# Mutating a minibinder against diadenosine tetraphosphate hydrolase

The target is diadenosine tetraphosphate hydrolase from Actinomycetes: MCQLEEVDDEATVFRDDLWSCELPTGYEVPGWFFLRARRHALGWQELSQGELDSLGQHLKDLTGAVAEATGALAIYSMNFGESYAHFHVLVAARGADVPADRRGGNIVNLRGERLDRAEALKLVPQVRSAYRRALEGR

The starting design is a 67-residue minibinder: LSEEERQFRASYRAFASAFGERAAARFASAIRGSEDGEFYFYFFFKNLKKKKGNKYYYFFMFYYRPR

Predicted starting complex, target first:
Amino acid sequence: MCQLEEVDDEATVFRDDLWSCELPTGYEVPGWFFLRARRHALGWQELSQGELDSLGQHLKDLTGAVAEATGALAIYSMNFGESYAHFHVLVAARGADVPADRRGGNIVNLRGERLDRAEALKLVPQVRSAYRRALEGR
Amino acid sequence: LSEEERQFRASYRAFASAFGERAAARFASAIRGSEDGEFYFYFFFKNLKKKKGNKYYYFFMFYYRPR
């Protein structure tokens, strides 16, 4: 049984048959989300055709929802091939307060400096609402 | 071709080589043509060199700038 299926409903943006989007328990930075395969896939080469066929649309819709909810200047979606529990993509809002040397892939180095579950949770309803609208417009 | 377009095409080819043309086309179709901002797509093999061997990872970064 995977621990990720026990993420609180308040920390979950959406869940369908193939994908879940949620805050990472214990490491919640405001504006960061995981888009996670629900099936136990360890990396890109284990994704099913259904997962591969739907990943891009989920990333587009989630990116738009996070941008709307946060007003960020950029949204990064990242997977560098070192996830070993479940395949996931980190989706991270980048505001103006992120120093130049912490942008792009380096943004992950801010994890320990910017944990704030209360502020991260405040964004979930807004992202959920924006994402639901994107889904309804498909 | 712009640098962004060259990078997109290289990423598309790498994705298609790894997962097939259908998956690549569906991914590209989902993220291209946004009127709300610009998408940048980076997908390629990354060779992580170590003294004891090479490992290959897919490098994926998807970057969106709202207008």

All structures and binding outcomes here are computed, and none has been measured.

The binder's second strand pairs with a target strand through backbone hydrogen bonds, from binder F60, F62 and Y64 to target N79, S77 and I75. Binder F15, F19, F43, Y58 and F60 gather around target W44, while the binder's second helix lies along target residues L52 to L59. Each mutant is built on the best design so far, the parent.

## 1. I31E/F43Y

This mutant is predicted to bind far worse than the parent. No reliable pose emerges. Binder F43, in the first strand, rests against target W44, while I31, in the second helix, has no steady contact. Either polar group may disturb hydrophobic packing.

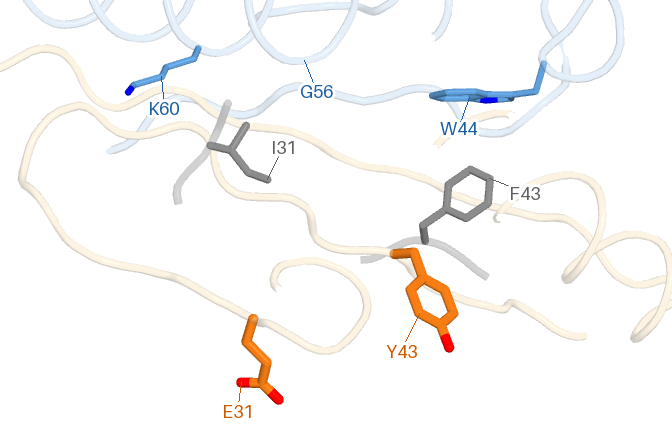
Binder F43Y and I31E laid onto the parent's pose near target W44, G56 and K60, with old side chains gray, new ones orange and target residues blue. The close-ups each come from a single predicted structure, whose polar contacts are dashed; the description keeps to bonds found in a majority of the models.

## 2. K55N

With K55N, the complex should be about as stable as before. Neither side chain at this binder loop position steadily touches the target, so the lost charge appears unimportant.

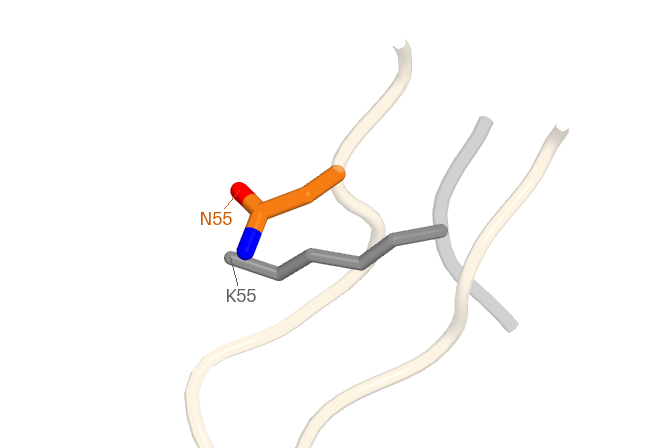
Binder K55N, with no target residue close enough to draw.

## 3. F43R/R65Q

The mutant falls far below the parent in predicted binding. Its placement is uncertain. Binder R65 only grazes target L73, so the likelier culprit is the charge replacing F43's ring beside target W44, though the two are not tested separately.

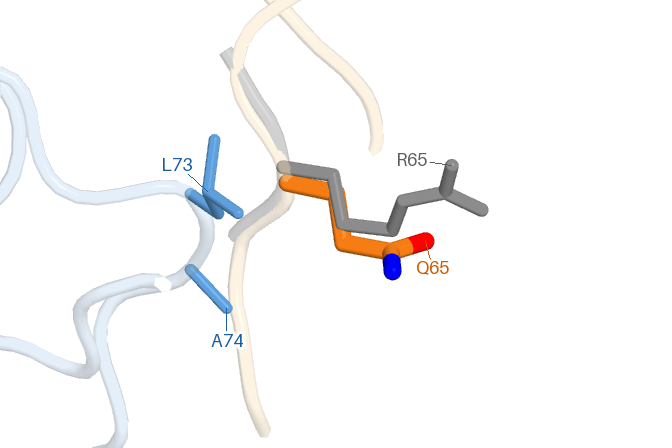
Binder R65Q near target L73 and A74.

## 4. Y63K

Neither the parent nor Y63K emerges as the better predicted binder. On the pairing strand, lysine keeps tyrosine's contact with target Y76 but loses target A74. The ring seems dispensable.

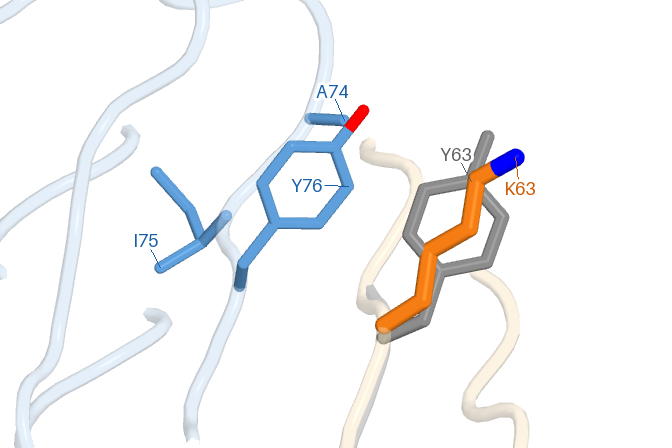
Binder Y63K beside target A74, I75 and Y76.

## 5. A23M/F60W

This mutant appears in the model to bind far less strongly. It finds no dependable pose. Binder A23 sits against target L52, and F60 nestles among target W44, L59, S77, M78, N79 and V89. Both replacements add bulk where room may be scarce.

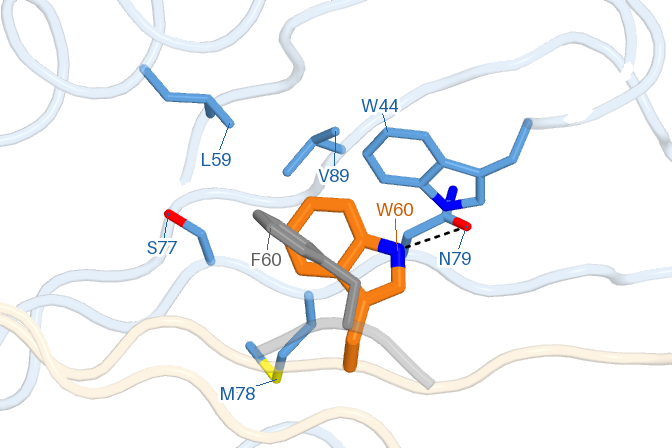
Binder F60W among target W44, L59, S77, M78, N79 and V89.

## 6. R26K

Carrying R26K, the binder is expected to bind like the parent. Both side chains reach from the second helix to target D53, and both offer a positive charge suited to that acid.

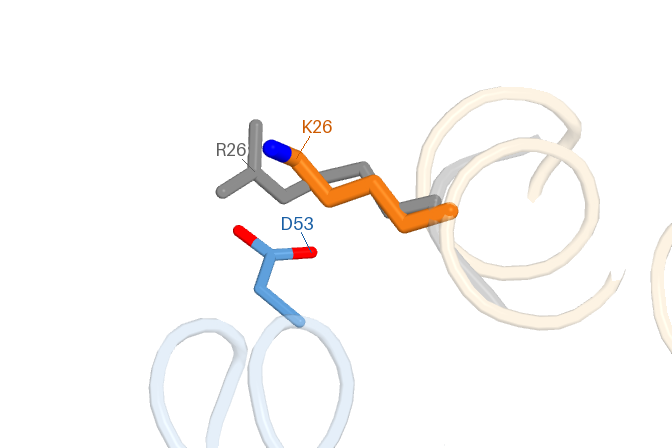
Binder R26K beside target D53.

## 7. A23K/F59Y

The pair makes a far worse predicted binder. The model cannot place it confidently. A long, charged lysine replaces the alanine against target L52, and a hydroxyl joins the ring against target F80. Crowding at binder position 23 is plausible but unproven.

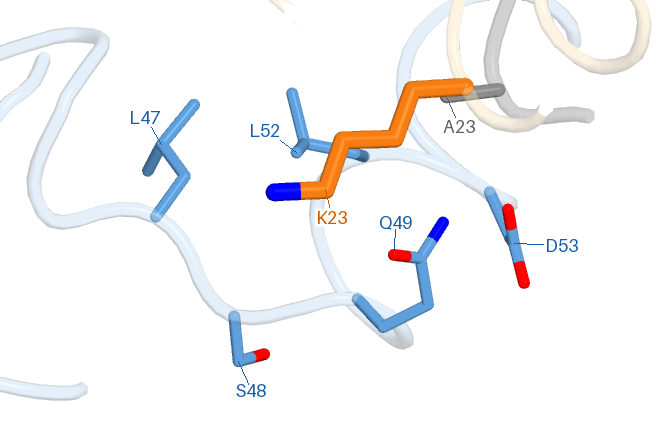
Binder A23K laid onto the parent's pose near target Q49, L52 and D53.

## 8. F15I/F60L

With these mutations, the modelled complex is far less stable. No convincing pose remains. Binder F15, in the first helix, and F60 both touch target W44, and smaller aliphatic side chains may leave that aromatic cluster poorly filled.

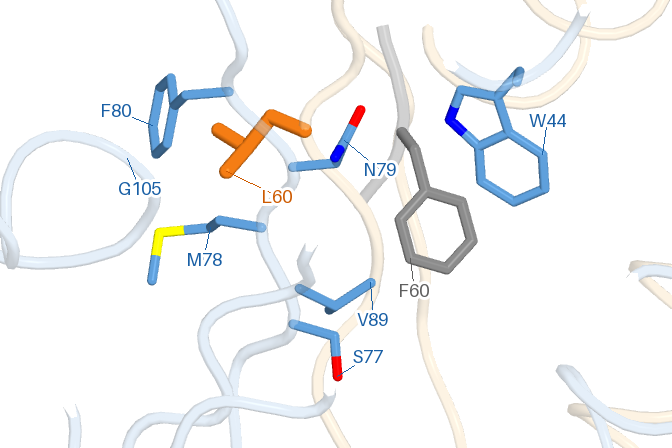
Binder F60L near target W44, S77, M78, N79 and V89.

## 9. F19Y

F19Y is predicted to underperform the parent by a wide margin. Binder F19 lies against target W44 and L52, and one added hydroxyl leaves no trustworthy pose. The site probably lacks room or a hydrogen-bond partner for it.

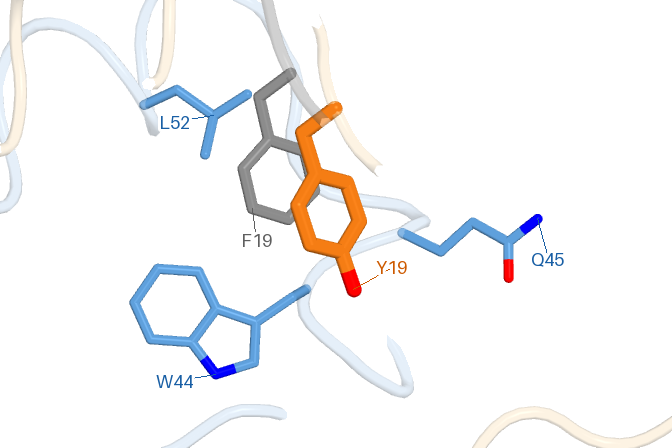
Binder F19Y beside target W44, Q45 and L52.

## 10. F39Y/G53K

Of the two designs, the mutant is by far the better predicted binder. The ring at binder position 39, in the first strand, trades target T63 for K60, and binder I31 gains contact with target G56. Like the glycine before it, binder K53 sits in a loop without a steady target contact. Neither mutation can take sole credit, and the pair becomes the parent.

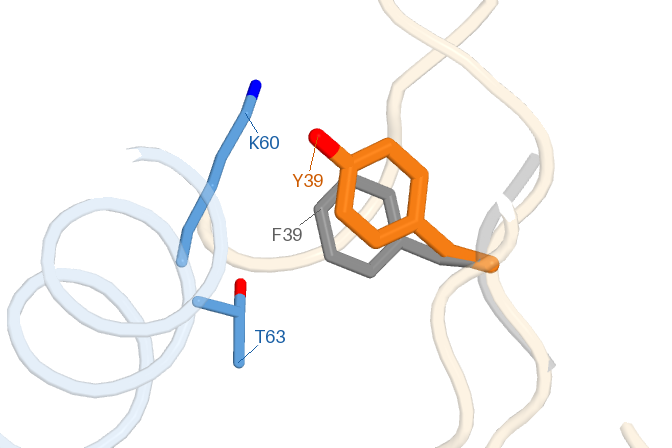
Binder F39Y near target K60 and T63.

## 11. Y39F/Y58N

The model suggests weaker binding than the parent's. Restoring binder F39 loses the contact with target K60. Binder N58 keeps target W44 and the backbone bond to G81, and adds hydrogen bonds to N79, but loses S83. The new bonds apparently fail to offset the losses.

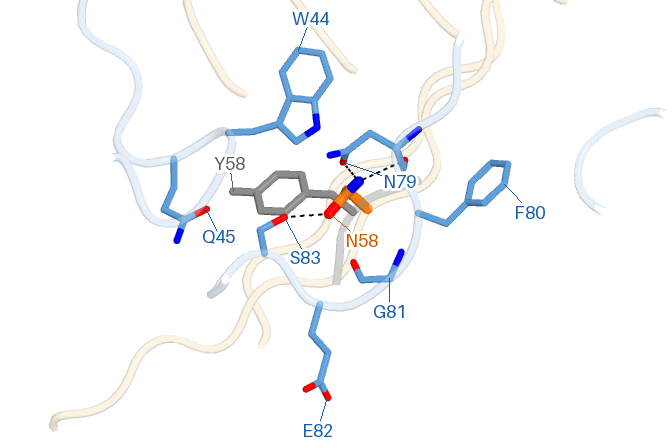
Binder Y58N near target W44, N79, G81 and S83.

## 12. F62Y/P66L

With this pair, predicted binding stays about level. The pose shifts: binder Y62 meets target Y76, giving up phenylalanine's contacts with target L59, T63 and S77, including the backbone bond. Binder L66 loses proline's glancing contacts. New packing elsewhere, including binder Y57 on target W44, may compensate.

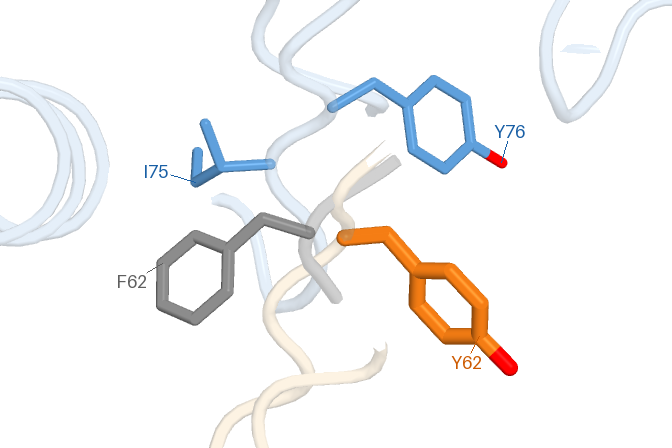
Binder F62Y near target I75 and Y76, with the parent laid onto the new pose.

## 13. A23T/Y56L

This mutant is computed to be about as good a binder as the parent. Binder T23 hydrogen-bonds to target Q49, which alanine only brushed. Binder L56 loses tyrosine's backbone bond to target S83 and skims Q45 and E82. Gain and loss may cancel.

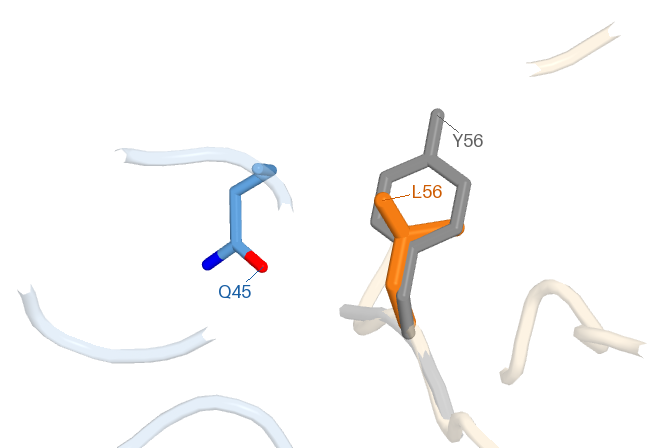
Binder Y56L beside target Q45.

## 14. F62L

With F62L, the complex is predicted to be more stable. Leucine keeps the backbone bond to target S77 but sheds the ring's packing on target L59, T63 and S77. Binder Y39 moves from target K60 to T63 and binder F60 gains target M78, while binder R26 loses its salt bridge to target D53. A smaller side chain may let the neighbours settle better. F62L is carried forward.

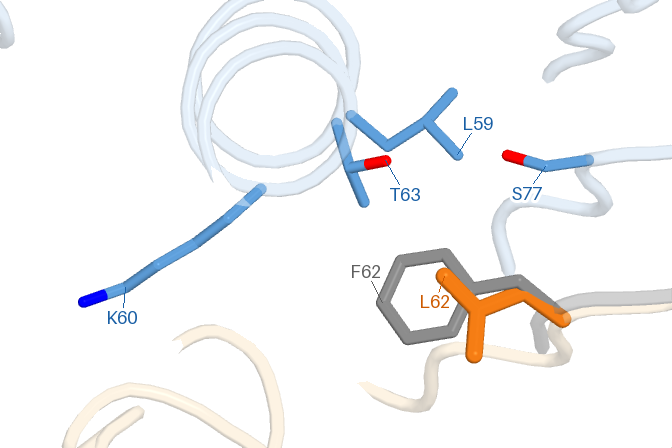
Binder F62L near target L59, K60, T63 and S77.

## 15. F59Y/Y63E

The mutant is predicted to outbind the parent. Binder Y59 still rests on target F80, and binder E63 keeps target Y76 while losing A74. Binder R26 regains its salt bridge, and binder R65 no longer sits close to the like-charged target R94. The added acid may improve the local charge balance, though its effect is not isolated. Both mutations are kept, and F59Y's presence here points to A23K as the trouble in mutant 7.

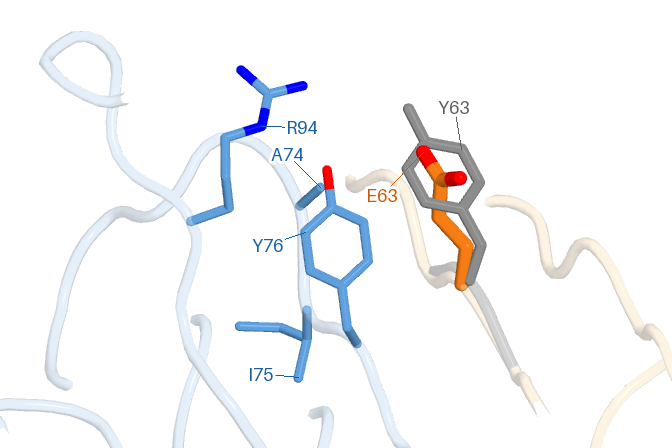
Binder Y63E near target A74, I75, Y76 and R94.

## 16. F27H/Y56H

Between parent and mutant, the prediction favors the parent. Binder H27 keeps target G56 but loses phenylalanine's contact with target L55. Binder H56 exchanges packing on target Q45 for a hydrogen bond, and the salt bridge to target D53 disappears. The smaller, more polar rings probably cover this surface less well.

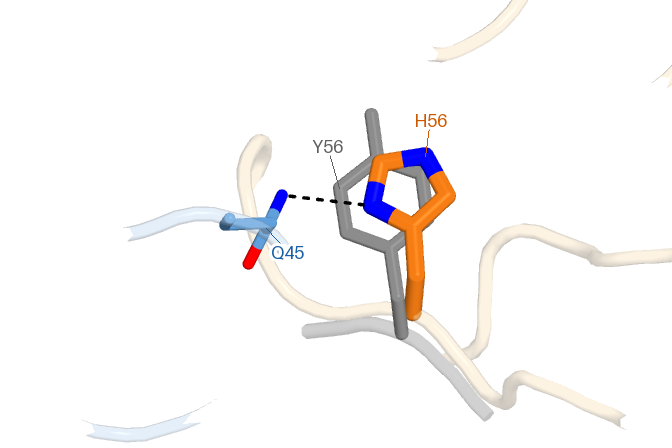
Binder Y56H beside target Q45.

## 17. L62W

L62W appears in the model to bind less strongly than the parent. In the parent's current model, leucine touches target L59. Tryptophan also reaches target G56 and K60 and keeps the backbone bond to S77. Its broader contact does not help, perhaps because it crowds the target helix.

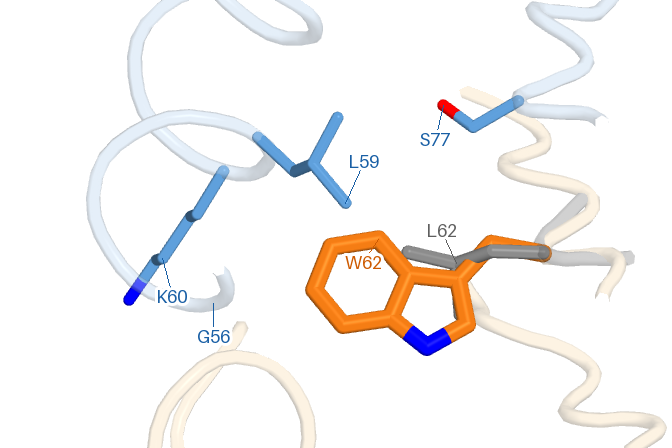
Binder L62W near target G56, L59, K60 and S77.

## What the target wants

The best design is mutant 15, which carries F39Y/G53K/F59Y/F62L/Y63E and is predicted, in a confident pose, to bind far better than the start: LSEEERQFRASYRAFASAFGERAAARFASAIRGSEDGEYYFYFFFKNLKKKKKNKYYYYFMLEYRPR

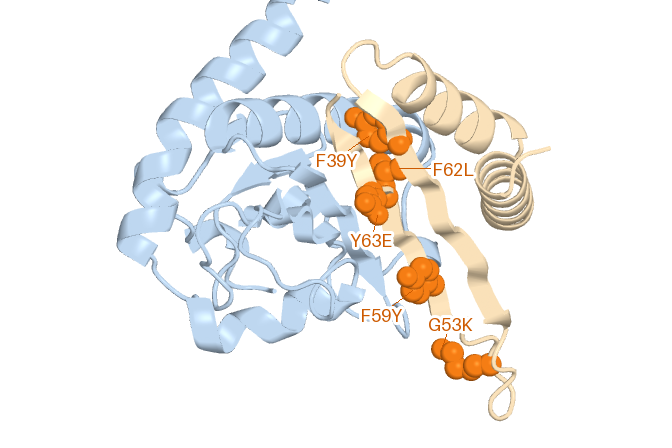
The final complex, with the target pale blue, the binder pale orange and side chains that differ from the start as orange spheres.

The predictions favor a binder strand paired with target I75, S77, N79 and G81, alongside an aromatic cluster on target W44. That cluster is best left as phenylalanine at binder positions 15, 19, 43 and 60, with tyrosine at 58. Every mutant touching it fares worse, although only F19Y is tested alone.

On the binder's second helix, the models favor keeping F27 against target L55, a positive residue at 26 facing target D53, and a small residue such as alanine or threonine at 23. On the pairing strand, leucine at binder position 62 beats both phenylalanine and tryptophan, and position 63 accepts either charge. The pairs F39Y/G53K and F59Y/Y63E are worth keeping together, since their members' contributions are unresolved.

The changes to avoid, by these predictions, are added polarity around target W44, resizing binder F60, long side chains at binder position 23 and extra bulk at 62.